# Substitutions in a minibinder against a phosphoribulokinase/uridine kinase domain-containing protein

The target was a phosphoribulokinase/uridine kinase domain-containing protein from an Anaerolineales bacterium.

Target sequence: MKKHLFIGIGGGTGSGKSTIAAEVVRRLEASCRVHLIHQDQFFKPVDQLPTFYSDYHQAPRPDFNRPDSFRVEAMVAHCTAVFGYDVAILEGILALYYPALRQLMDIKCYIDTPLEEMLIRRTERNLARGYGGPFAEIAHYNLECVTPQHQRYNLPTRRFANFIISNGLHEEGEREEAVGRLCGMIMRKIGD

Starting binder: GGFSFTEDELEEMAQELLPVAKSGTDAEFETAAAEAFRRAAPEQFSEENGEDLAPLIYARINYQ

Structure prediction before any mutation:
């Protein structure tokens, strides 16, 4: 018998999925034992990642945006073996992609942010933090890898979500209300 | 298993590891990431968790 509520939180890079997951944890942790799992911890080592050909670099480059970028068996085993918590949350760009993970999930959440806004947010953050190199490298990675793989693998997983959180520009009120509703749903289901 | 860090804690570790991510070998990065984990949250450290932190931080720095 399953001893905890399991929640998947999907969405694109720069959508706000990690921030929203952390906020859900913050709101719940005074009331129950919550475990947050970052899907990114299951990336393959760089030398085992799939590649895409970069016209900008004139070379193959690592692709972090594919279903085979992750150690899928290890990820499924980890999520299946979770014990000692009331709530487990898996957040990641492909959290909703794998049937084996979806079968574990009681709530499937997708953070719905327009692609253009996601790319702007990730670019601004990377520049401010010194990640991804200069603007040209970040921008070409957006065009050559992030965008096509998001459209191919990530965005279609929105159809599996039974809970959508809008997080676009000027949707702060909708986001706040939806996060509150999600936390309320979690607390009610734990009580069952 | 697993581990739990706030976004601020992950960002702090990423900034600490940024120089070795840019100029070090993969092995040097993995070692530095495990050391950062041990310093930040020794109570959460295990061999598995230490190994899982490195790709998480590397992706944040290079892929994000």
């Amino acid at each position: 018998m399953k001893k905890h509520l399991f929640i998947g939180i999907g969405g694109g890079t720069g959508s706000g999925k990690s921030t929203i997951a952390a906020e859900v944890v913050r709101r719940l942790e005074a009331s129950c034992r919550v475990h947050l799992i970052h899907q990114d911890q299951f990336f393959k080592p760089v030398d085992q990642l799939p590649t895409f050909y970069s016209d900008y670099h004139q070379a193959p480059r690592p692709d972090f945006n594919r279903p085979d970028s992750f150690r899928v068996e290890a990820m499924v085993a980890h999520c299946t073996a979770v014990f000692g918590y009331d709530v487990a949350i898996l957040e990641g760009i492909l959290a909703l992609y794998y049937p084996a993970l979806r079968q574990l999930m009681d709530i499937k959440c997708y953070i719905d942010t327009p692609l253009e806004e996601m790319l702007i947010r990730r670019t601004e953050r990377n520049l401010a933090r010194g990640y991804g190199g200069p603007f040209a490298e970040i921008a070409h990675y957006n065009l050559e890898c992030v965008t096509p793989q998001h459209q191919r693998y990530n965005l279609p997983t929105r159809r599996f979500a039974n809970f959508i959180i809008s997080n676009g520009l000027h949707e702060e009120g909708e986001r706040e209300e939806a996060v509150g509703r999600l936390c309320g749903m979690i607390m009610r289901k734990i009580g069952d | 298993g697993g581990f739990s860090f706030t976004e601020d804690e992950l960002e702090e570790m990423a900034q600490e590891l940024l120089p070795v991510a840019k100029s070090g070998t993969d092995a040097e990065f993995e070692t530095a990431a495990a050391e950062a984990f041990r310093r930040a949250a020794p109570e959460q450290f295990s061999e598995e968790n230490g190994e899982d932190l490195a790709p998480l931080i590397y992706a944040r720095i290079n892929y994000q």

All structures and effects on binding described here were computed rather than measured.

## 1. E7R

The E7R mutant was far inferior to the starting design by the score. Binder Glu7, in helix 1, had only grazed target Ser18, Ala22 and His38. The mutant could not be placed reliably on the target, and such marginal contacts did not explain the loss.

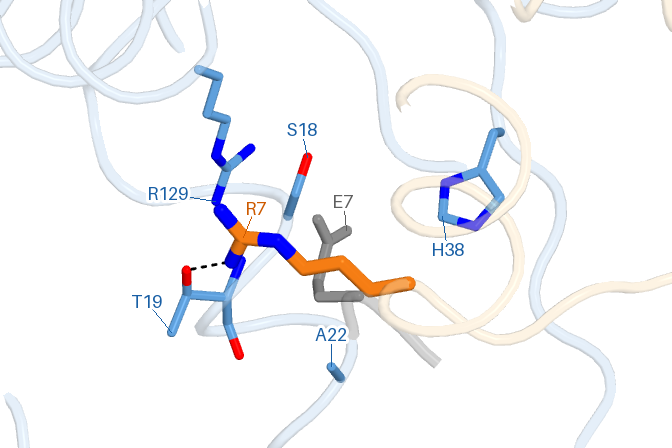
E7R near target Ser18, His38 and Arg129, with the old side chain gray, the new one orange and target residues blue. Dashes in these pictures mark polar contacts in a single prediction; the discussion ignores those that don't recur across predictions.

## 2. L56S

L56S left predicted affinity about the same. In helix 3, Leu56 had rested against target His38, Asp40 and Gln41. Serine kept the Gln41 contact and hydrogen-bonded to the Asp40 backbone. This bond, with a few new contacts elsewhere, may have offset the lost packing.

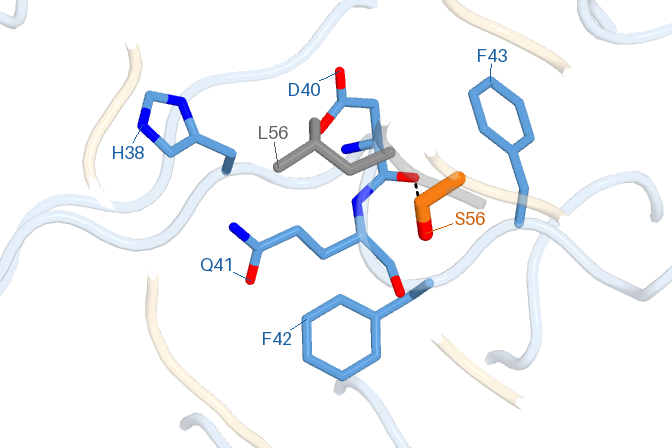
L56S with target His38, Asp40 and Gln41.

## 3. N62H

The calculation was essentially indifferent to N62H. Both asparagine and histidine at this helix 3 position only brushed target Gly132, suggesting that neither contributed much.

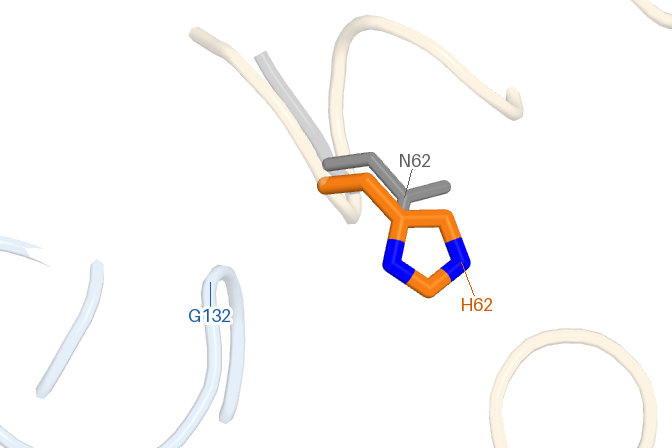
N62H beside target Gly132.

## 4. A59Q

A59Q was predicted to destabilize the complex. Ala59, in helix 3, had sat against target Phe43 and Phe64, and the mutant had no dependable binding orientation. Glutamine was probably too large for the space beside these rings.

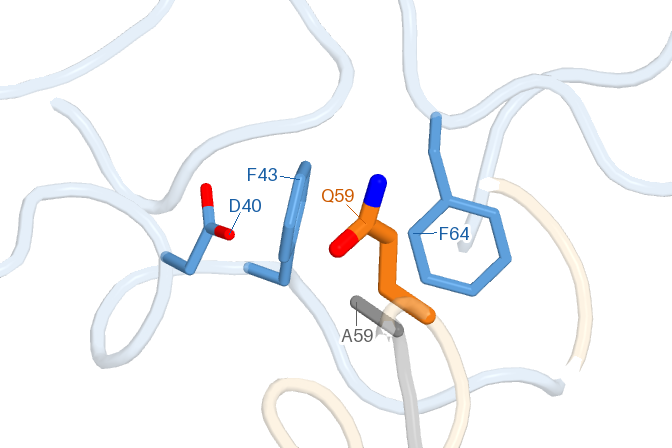
A59Q with target Asp40, Phe43 and Phe64.

## 5. L10A

L10A produced a large predicted loss. Leu10, in helix 1, had lain against target His38, and with alanine the complex became uncertain. Shortening the side chain may have removed nonpolar contact with the histidine ring or loosened the binder's own core.

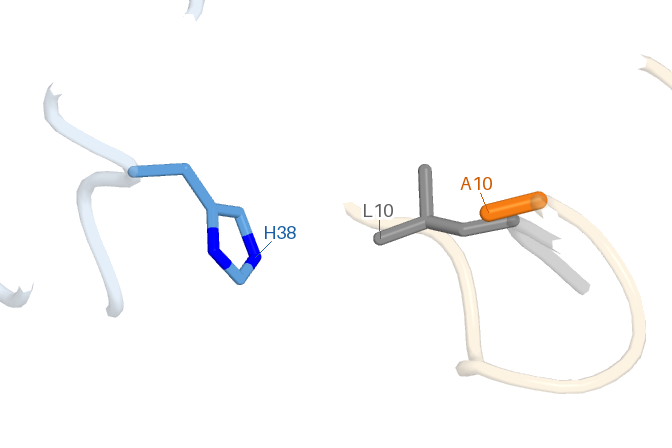
L10A next to target His38.

## 6. I61V

I61V was on a par with the starting design by the score. Valine preserved this helix 3 residue's packing against target Tyr131 and its backbone-to-backbone hydrogen bond with Gly132. Small contact changes occurred elsewhere, but the extra carbon of isoleucine appeared dispensable.

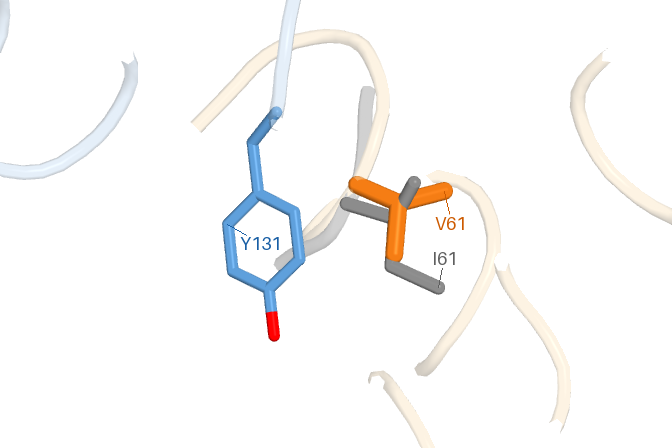
I61V against target Tyr131.

## 7. A59V

The calculation disfavored A59V. As with glutamine, no reliable complex emerged once the alanine facing target Phe43 and Phe64 was replaced. Because valine is nonpolar, the two results together pointed to size rather than polarity as the constraint.

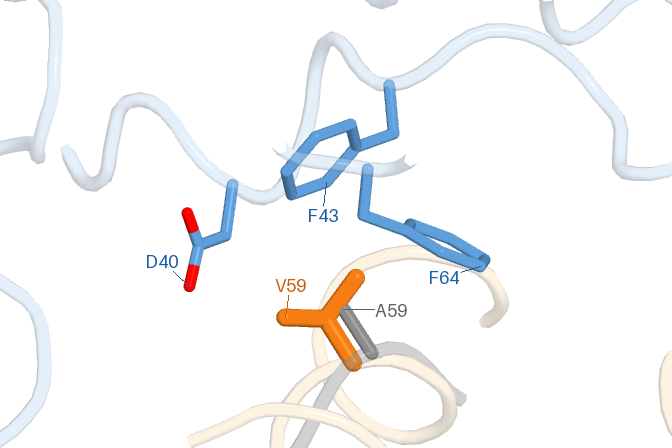
A59V with target Asp40, Phe43 and Phe64.

## 8. E11A

With E11A, predicted affinity fell. Glu11, in helix 1, had formed a salt bridge with target Arg129 and a hydrogen bond with Tyr131, while lying against both. Alanine can make neither polar interaction, which probably explained why the mutant's placement was uncertain.

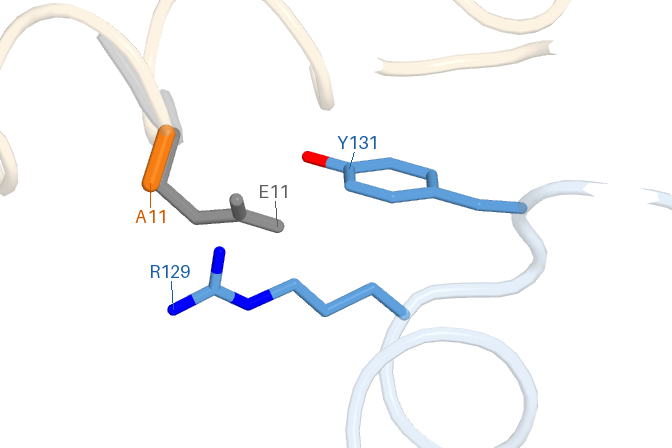
E11A with target Arg129 and Tyr131.

## 9. P55L

P55L was neutral in the calculation. Pro55, in helix 3, had skirted target Asp40, Gln41 and Phe43, while leucine made equally faint contact with Phe43, Lys44 and Pro45. The added bulk apparently found little to pack against.

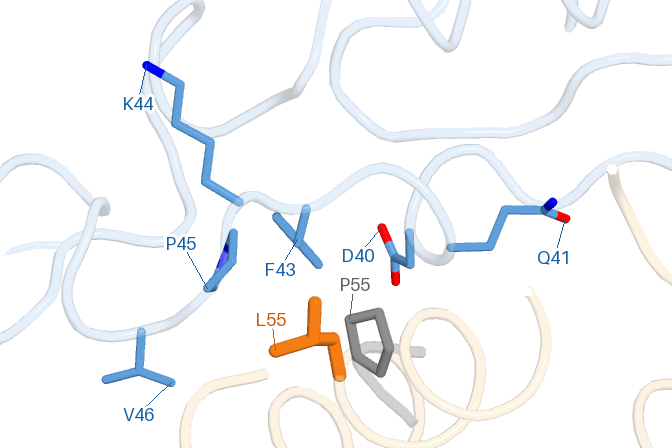
P55L near target Gln41, Phe43, Lys44 and Pro45.

## 10. E7D

E7D gave a predicted loss, smaller than that of E7R, and no trustworthy bound structure. Aspartate retains the negative charge, so charge alone could not account for the preference for Glu7. Its faint contacts with target Ser18, Ala22 and His38 again offered no explanation.

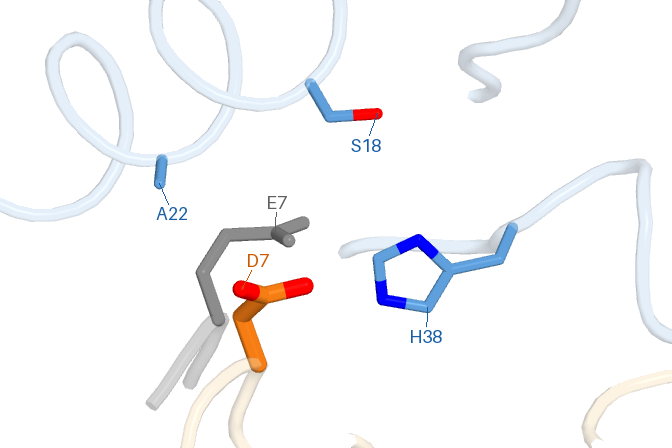
E7D near target Ser18, Ala22 and His38.

## 11. Q15L

The Q15L mutant was inferior by the score. From helix 1, Gln15 had hydrogen-bonded to target Tyr131 and the backbone of Arg129. The mutant's position was poorly defined, plausibly because a leucine side chain cannot supply either bond.

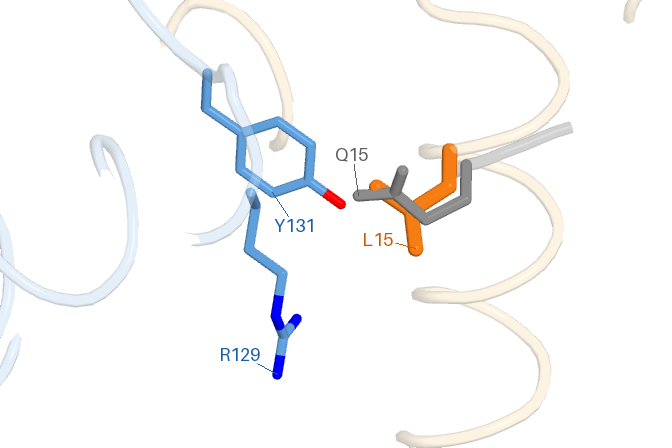
Q15L with target Arg129 and Tyr131.

## 12. D52W

Predicted affinity was little changed by D52W. Asp52, in helix 3, had formed a salt bridge with target Arg71, whereas tryptophan lay against Arg71 and His78. Aromatic packing seemed to compensate for the lost charge pair.

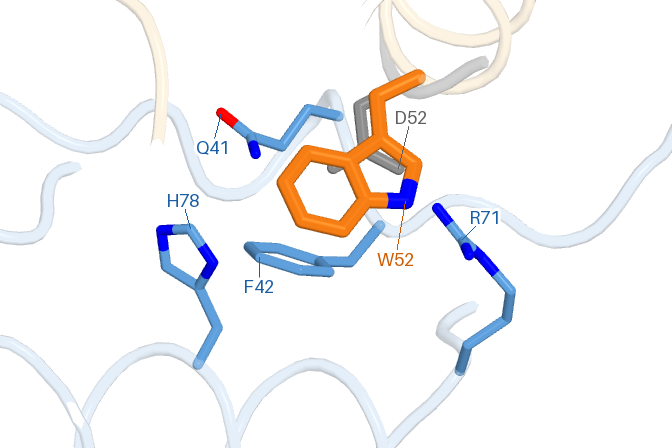
D52W with target Arg71 and His78.

## 13. E11M

E11M was predicted to destabilize the complex severely, and no binding orientation was well supported. Methionine has roughly the reach of glutamate but lacks its carboxylate. Together with E11A, this suggested that target Arg129 and Tyr131 needed a charged hydrogen-bond acceptor, for which bulk was no replacement.

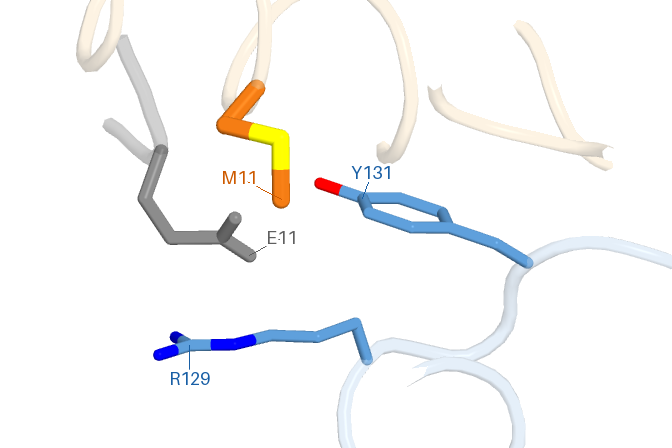
E11M with target Arg129 and Tyr131.

## 14. G2Y

G2Y was favored by the calculation and replaced the starting sequence as the best design so far. Gly2, in the N-terminal loop, had scarcely reached target His35 and His78. Tyrosine packed against both and against Val82, and hydrogen-bonded to the backbones of His78, Ala81 and Val82. Binder Pro55 also settled against target Gln41. The gain probably came from covering unused surface with a ring that also carries a polar hydroxyl.

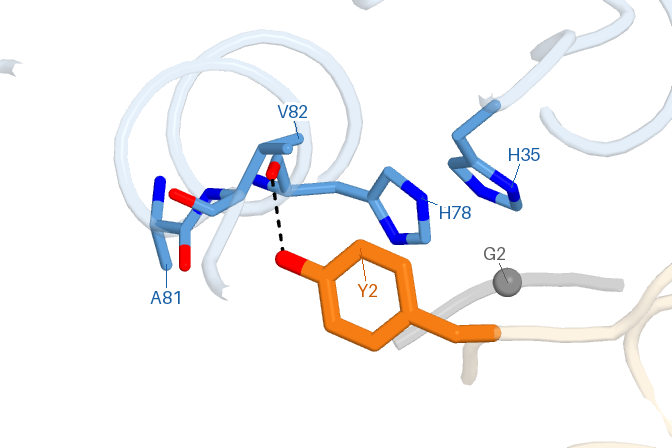
G2Y with target His35, His78, Ala81 and Val82.

## 15. G1Q

Adding G1Q lowered predicted affinity relative to the best design so far, and only G2Y was kept. The backbone of binder Gly1 had hydrogen-bonded to target Gln41, which the new glutamine hardly contacted. Binder Tyr2 also shifted toward target Leu36, Ile37 and Gln41, losing its backbone bonds to His78 and Val82 and its packing against Val82. Glycine's flexibility may have helped seat the neighboring tyrosine.

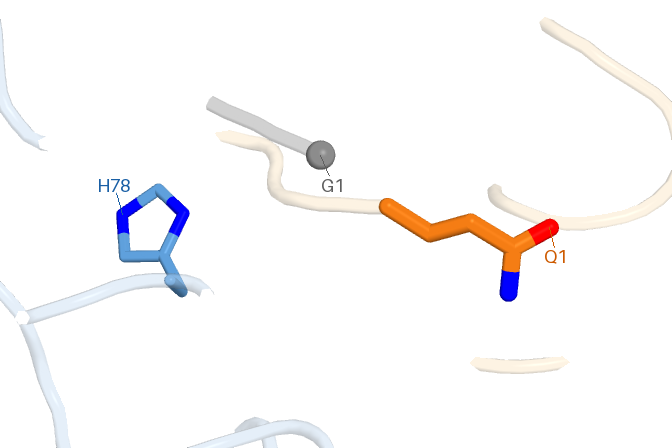
G1Q with target His78.

## 16. D26E

D26E brought a predicted gain over the G2Y design and was carried forward. Asp26, in helix 2, had made only glancing contact with target Val46 and Asp47. Glutamate packed against Pro45 and Val46 and hydrogen-bonded to the Val46 backbone. The reach of one extra methylene apparently outweighed any repulsion from nearby Asp47.

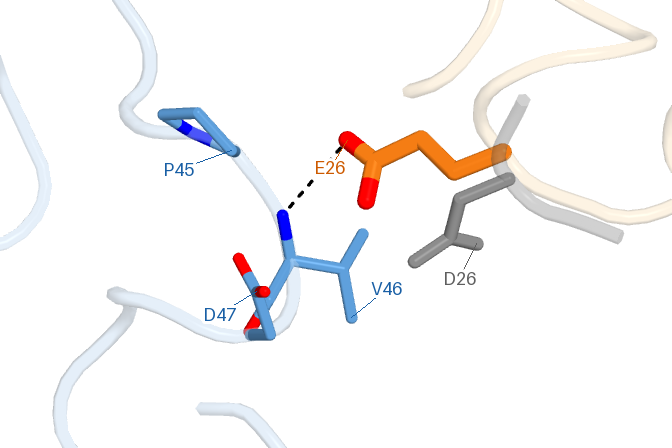
D26E with target Pro45, Val46 and Asp47.

## 17. P55R

The P55R mutant was superior by the score to the best design so far, G2Y/D26E, and the substitution was retained. Pro55 had rested against target Gln41, whereas arginine lay against Pro45, close to the like-charged Arg71. Binder Tyr2 gained contact with target Tyr85, while binder Tyr58 lost contact with target Phe64. Arginine's length may have allowed packing that leucine had not achieved, although leucine was tried in a different background and these mixed changes did not fully explain the gain.

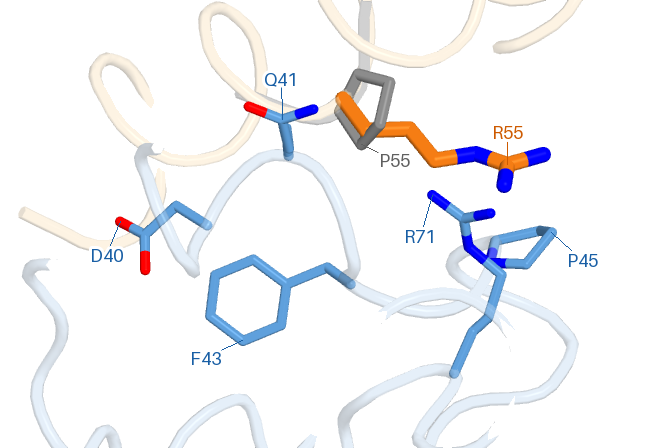
P55R with target Gln41, Pro45 and Arg71.

## Final design and requirements of the target

The best design overall was G2Y/D26E/P55R. It was far superior to the starting design by the score, and its interface was predicted with confidence.

Final binder: GYFSFTEDELEEMAQELLPVAKSGTEAEFETAAAEAFRRAAPEQFSEENGEDLARLIYARINYQ

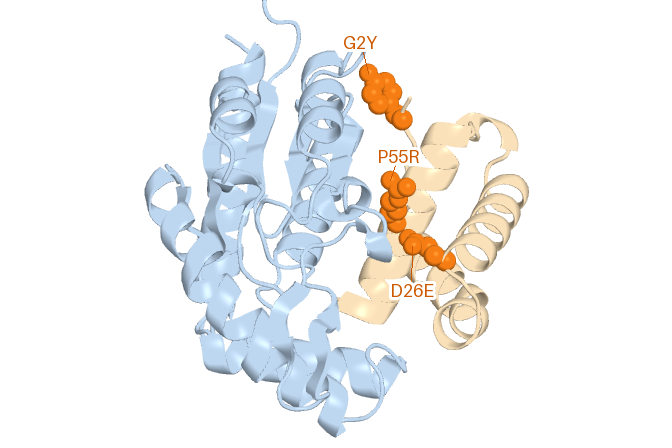
The final complex, with the target pale blue, the binder pale orange and the side chains changed from the start shown as orange spheres.

The predictions favored polar partners for target Arg129 and Tyr131: a carboxylate at binder position 11 and a hydrogen-bonding amide at 15. They also favored leucine at 10, alanine at 59 beside target Phe43 and, for unclear reasons, glutamate at 7. Binder Ile61 supplied a backbone bond to target Gly132. Binder Phe3, Leu18, Tyr58, Arg60, Tyr63 and Gln64 made further contacts but were not varied.

Predicted gains came from longer side chains at lightly engaged positions. In the final complex, binder Tyr2 covered target His35, Val82 and Tyr85 and bonded to the backbones of Ala81 and Phe83. Binder Glu26 reached the backbone of target Val46, and binder Arg55 lay against target Pro45. Positions 52, 56, 61 and 62 each tolerated the one alternative tried, without benefit.

The calculations argued against nonpolar residues at binder positions 11 and 15, enlarging Ala59, shortening Leu10, replacing Glu7, and exchanging Gly1 for glutamine next to Tyr2.